Nanobody mutants against the ParE toxin

Target, the ParE toxin from Microbacteriaceae: MTYRVTYSPEAQQQLTDIFLWVANQRSSEAAERFVLSVYDFCDSLSTFPHRGIARDDLYPEMRTLGFRRRVMIAFIISEREVKIYGVYYGGRDHEGLIKNTLPDGGS

Starting nanobody, numbered sequentially along the chain: EVQLVESGGGVVQPGGSLRLSCAASGFTHFYPQMYWYRQAAGIERELIASIFLDVRPKYVDSVKGRFTISRDNSENTMYLQMNSLRAEDTGLYYCAKPKSGSSLGGLKKNQADLVWGQGTLVTVSS

All structures and binding effects here are computed from models of the interface, not measured.

1. The mutant with methionine in place of the binder's Phe52 is predicted to engage the target about as strongly as the starting design does. In CDR2, the phenylalanine rests against target residues Phe19, Glu32, Val35 and Leu36. Methionine keeps only Phe19 and Glu32, while the binder's Phe27 and Arg56 gain contacts with target Thr2 and Leu20, respectively, which may compensate. The starting design remains the template, the best so far and the basis for the next mutant.

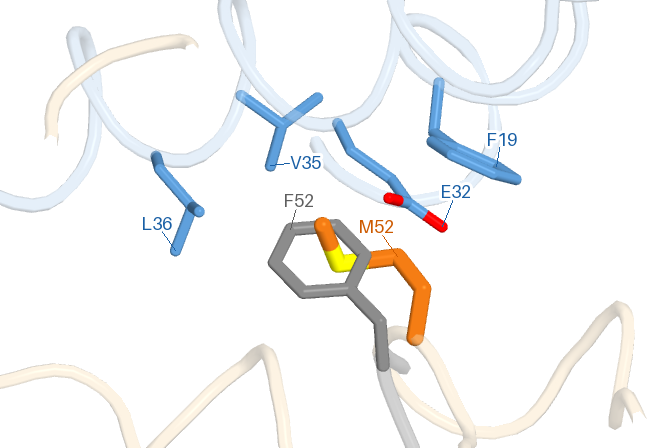
Methionine (orange) in place of Phe52 (gray), with target Phe19, Glu32, Val35 and Leu36 in blue. Throughout, dashed lines are the polar contacts of just the one model drawn; some don't hold up in repeat predictions, and the text doesn't count them.

2. Glutamine in place of Phe52 weakens predicted binding. The mutant cannot be placed reliably on the target, so its contacts are unknown. Since the similarly sized methionine is tolerated, the likely problem is a polar amide facing a largely hydrophobic patch.

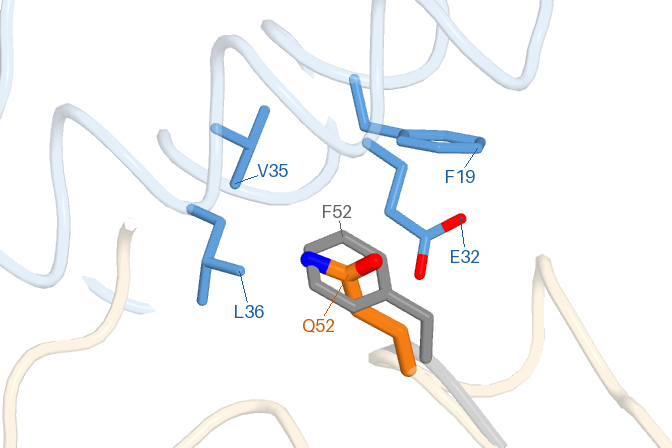
Glutamine in place of Phe52, overlaid on the template's pose, with target Phe19, Glu32, Val35 and Leu36.

3. When threonine is introduced in place of Leu53, modelled binding declines. This CDR2 leucine lies against target Phe19, and the mutant has no dependable placement. The shorter, more polar threonine probably covers that ring less well.

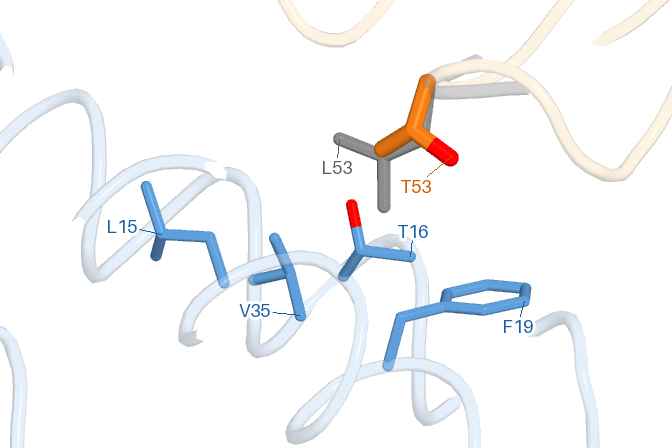
Threonine in place of Leu53, with target Leu15, Thr16, Phe19 and Val35.

4. With methionine in place of Pro32, predicted binding deteriorates relative to the template. The CDR1 proline contacts target Tyr39, but how the mutant docks is uncertain. A long, flexible side chain may fit poorly here or leave the loop less ordered.

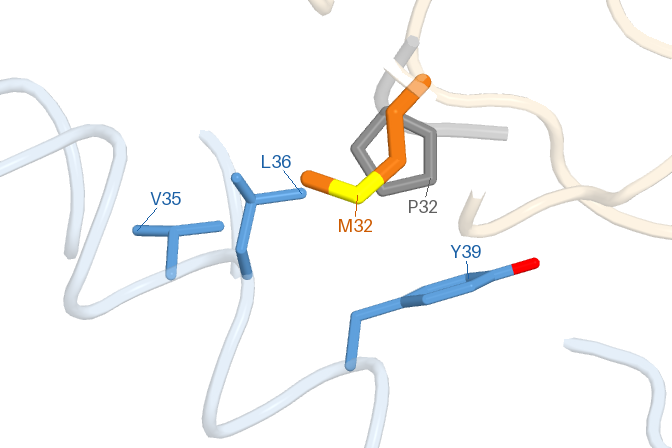
Methionine in place of Pro32, with target Val35, Leu36 and Tyr39.

5. The mutant with asparagine in place of Leu53 and leucine in place of Val55 is expected to engage the target less strongly than the template does. Both original CDR2 residues touch target Phe19, and no reliable complex emerges after the swap. A penalty for polarity at position 53 would agree with the threonine result, though Leu55 could also contribute.

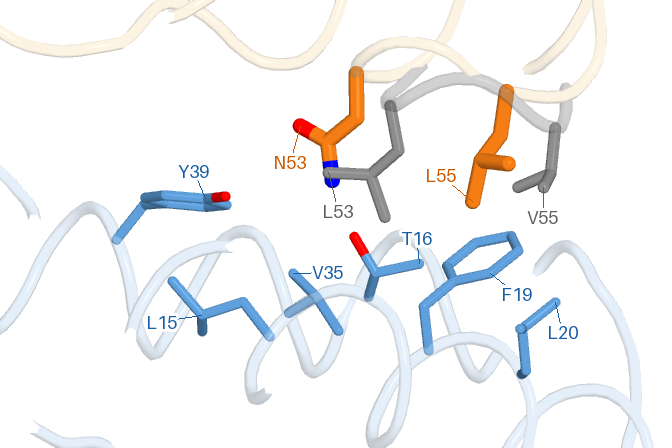
Asparagine in place of Leu53 and leucine in place of Val55, with target residues including Leu15, Phe19 and Leu20.

6. Isoleucine in place of Pro32, together with arginine in place of Ser100, strengthens predicted binding. Isoleucine keeps the contact with target Tyr39 and also reaches Val35. In CDR3, the serine has no consistent partner, whereas arginine grazes target Thr2, Tyr3, Asp43 and Ser46. The binder's Arg56 also gains a hydrogen bond to the backbone of target Ser28. Better hydrophobic packing is a plausible cause, but neither mutation is tested alone. Both enter the template.

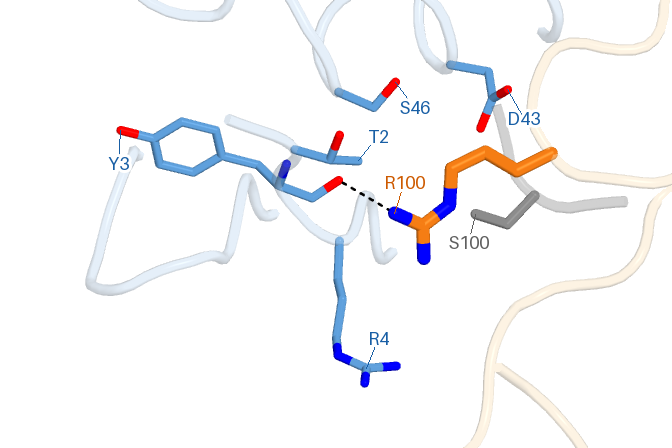
Arginine in place of Ser100, with the earlier binder overlaid on the new pose, near target Thr2, Tyr3, Arg4, Asp43 and Ser46.

7. When tyrosine is introduced in place of Gln33 and glutamate in place of Asp54, computed binding improves greatly. The CDR1 glutamine only brushes target Glu32, while tyrosine hydrogen-bonds to it and lies against both Glu32 and Leu36. In CDR2, position 54 loses a faint contact with target Thr16, and Arg56 trades its hydrogen bond to target Ser28 for packing against Glu32. A ring bearing a hydroxyl suits neighboring hydrophobic and acidic residues, which may explain the gain, although the result belongs to the pair. Both are carried forward.

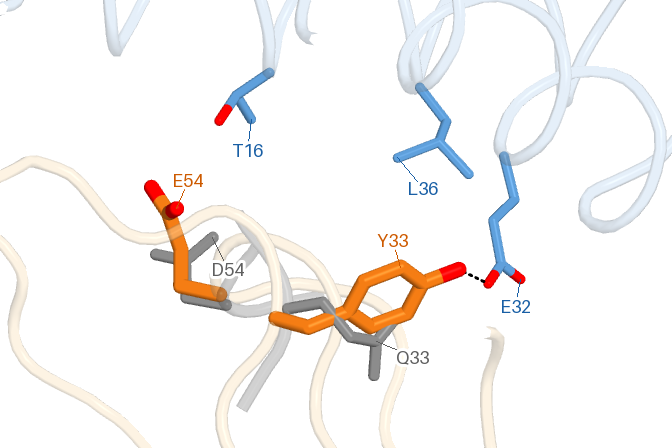
Tyrosine in place of Gln33 and glutamate in place of Asp54, with target Thr16, Glu32 and Leu36.

8. With tyrosine in place of Arg56, predicted binding improves over the template. Tyrosine preserves this CDR2 position's packing against target Phe19, Ser28 and Glu32 but gives up a salt bridge to Glu32, and the binder's Val55 now reaches target Thr16. A rigid ring seems to serve this surface better than a flexible, charged chain. This mutant becomes the template.

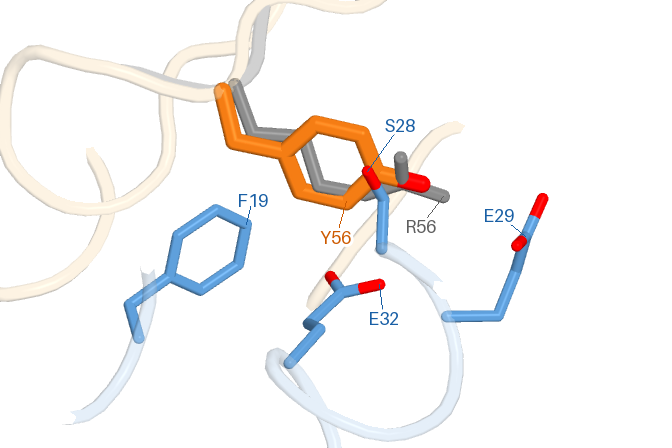
Tyrosine in place of Arg56, with target Phe19, Ser28, Glu29 and Glu32.

9. The mutant with methionine in place of Phe30 and proline in place of Tyr56 is predicted to engage the target far less strongly than the template does. In CDR1, Phe30 nestles among target Tyr7, Gln12, Leu15 and Tyr39, with a backbone hydrogen bond to Tyr39. The mutant cannot be positioned with confidence. Losing either ring could be responsible, and proline may also distort CDR2.

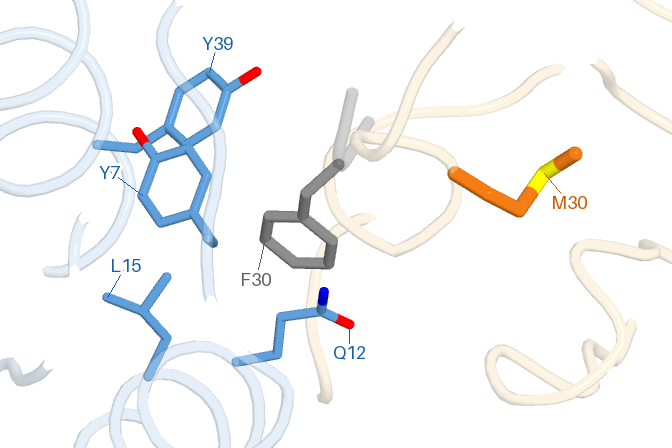
Methionine in place of Phe30, overlaid on the template's pose, with target Tyr7, Gln12, Leu15 and Tyr39.

10. Aspartate in place of Phe27, combined with serine in place of Phe30, weakens modelled binding. Position 27, in CDR1, exchanges packing against target Arg4 for a salt bridge with it, while Ser30 merely skims target Tyr39. The binder's Arg100 gains a hydrogen bond to the backbone of target Val5 but approaches the like-charged Arg4, and its Ser103 loses a hydrogen bond to target Asp40. The new polar contacts apparently cannot repay these losses.

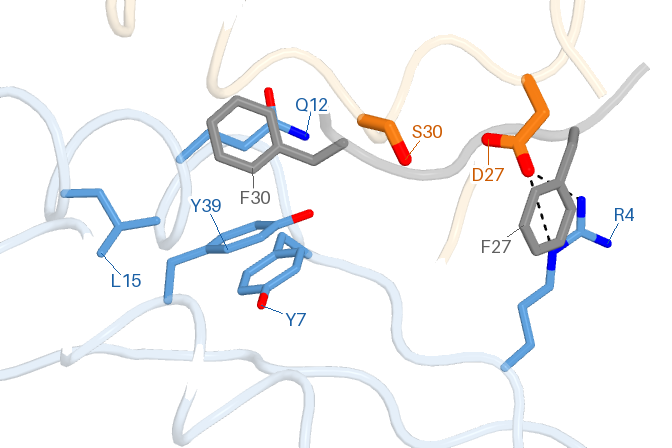
Aspartate in place of Phe27 and serine in place of Phe30, with target Arg4, Tyr7, Gln12, Leu15 and Tyr39.

11. When serines are introduced in place of both Phe30 and Arg100, predicted binding declines sharply. Neither serine holds a lasting contact, so the ring's packing and the arginine's light touches disappear. The binder's Phe27, Leu53 and Ser103 also part from target Arg4, Leu15 and Asp40, respectively, suggesting that the interface loosens well beyond the mutated sites.

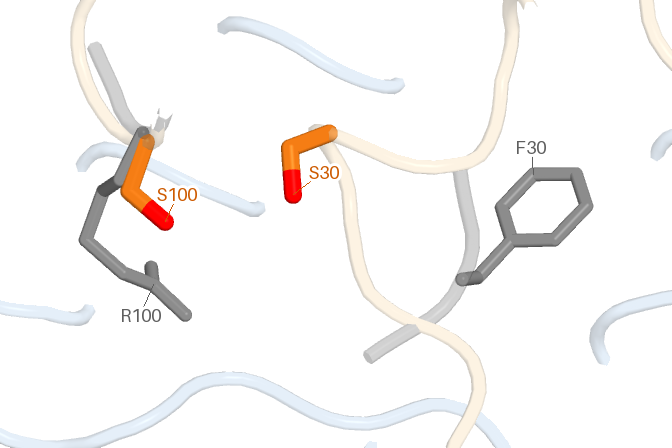
Serines in place of Phe30 and Arg100, with the earlier binder overlaid on the new pose and no target residue near enough to draw.

12. With leucine in place of Ile32 and lysine in place of Phe52, computed binding deteriorates severely. In the template, Ile32 meets target Tyr39 and Phe52 covers the patch around target Val35 and Leu36; the mutant's arrangement is unresolved. Burying a charge there is probably costly even with target Glu32 nearby, though leucine's different branching may matter too.

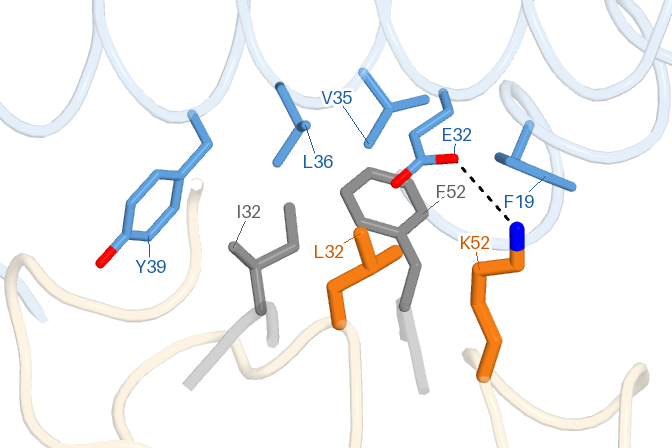
Leucine in place of Ile32 and lysine in place of Phe52, with target Phe19, Glu32, Val35, Leu36 and Tyr39.

13. The mutant with serine in place of Phe30 and leucine in place of Ser103 is expected to engage the target far less strongly than the template does. In CDR3, leucine replaces the hydrogen bond to target Asp40 with packing against Tyr39 and Asp40. Ser30 finds no stable partner, and the binder's Leu53 loses target Leu15. The added packing does not appear to make up for the missing ring.

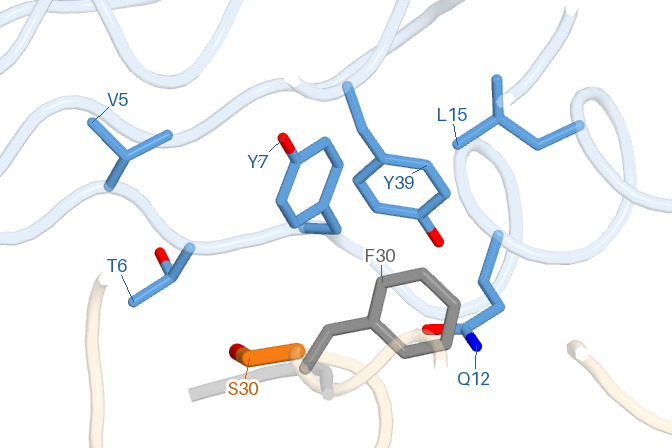
Serine in place of Phe30, with target residues including Tyr7, Gln12, Leu15 and Tyr39.

14. Glutamine in place of Phe30 greatly weakens predicted binding. Glutamine retains none of the phenylalanine's contacts, and the binder again loses its hold on target Arg4, Leu15 and Asp40 through Phe27, Leu53 and Ser103. This mutation isolates position 30 and suggests that its ring is an anchor that steadies contacts across the binding loops.

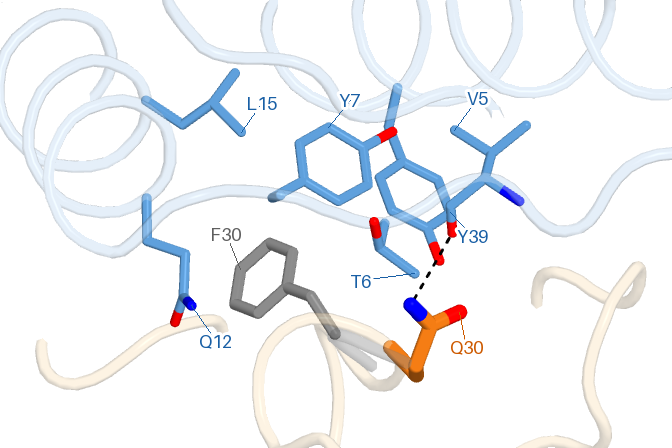
Glutamine in place of Phe30, with target residues including Tyr7, Gln12, Leu15 and Tyr39.

15. When glutamine is introduced in place of Phe27 and glycine in place of Leu53, modelled binding declines steeply. In the template, Phe27 leans on target Arg4, and Leu53 on target Leu15 and Phe19. The mutant yields no trustworthy complex. Removing the leucine side chain plausibly leaves a gap, but each mutation's share is unknown.

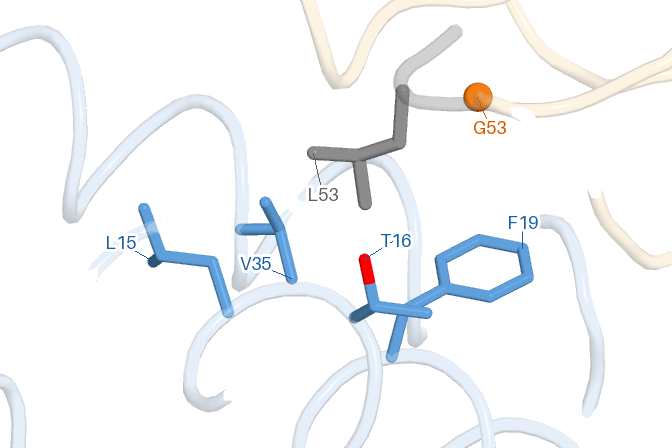
Glycine in place of Leu53, with target Leu15, Thr16, Phe19 and Val35.

16. With serine in place of Tyr56, predicted binding deteriorates relative to the template. Serine still touches target Phe19 but no longer reaches Ser28 or Glu32. It seems too small to span this surface, and a new contact between the binder's Ile32 and target Leu36 does not offset the loss.

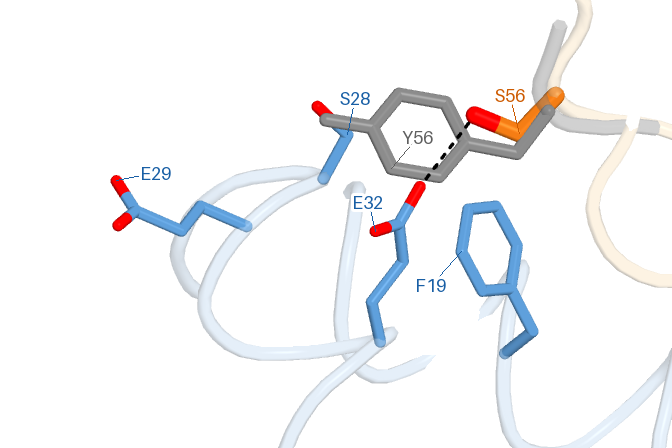
Serine in place of Tyr56, with target Phe19, Ser28, Glu29 and Glu32.

The best design overall is mutant 8, which carries Ile32, Tyr33, Glu54, Tyr56 and Arg100. Its interface is modelled with confidence, and its predicted binding is far better than that of the starting nanobody.

Final sequence: EVQLVESGGGVVQPGGSLRLSCAASGFTHFYIYMYWYRQAAGIERELIASIFLEVYPKYVDSVKGRFTISRDNSENTMYLQMNSLRAEDTGLYYCAKPKRGSSLGGLKKNQADLVWGQGTLVTVSS

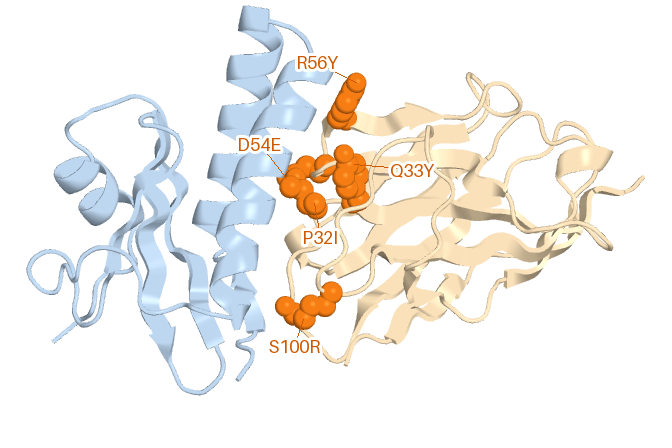
The final complex, with the target pale blue, the binder pale orange and side chains that differ from the start as orange spheres.

The predictions favor a binder that covers the target's helical face with aromatic and aliphatic side chains from CDR1 and CDR2. They call for phenylalanine at binder position 30, set among target Tyr7, Gln12, Leu15 and Tyr39. Position 52 needs a large hydrophobic residue, either phenylalanine or methionine, while Leu53, Val55 and a tyrosine at 56 gather around target Phe19. Isoleucine at 32 and tyrosine at 33 are also favored, although each is supported only as part of a pair. Polar contacts complete the modelled interface: the binder's Tyr33 and Lys58 meet target Glu32, and its Ser103 meets target Asp40.

The predictions disfavor polar replacements at binder positions 30, 52 and 53, methionine at 32 and serine at 56. Proline at 56 and glycine at 53 are suspect too, though seen only alongside other mutations. Above all, they favor keeping the Phe30 ring, whose loss none of the accompanying mutations repairs.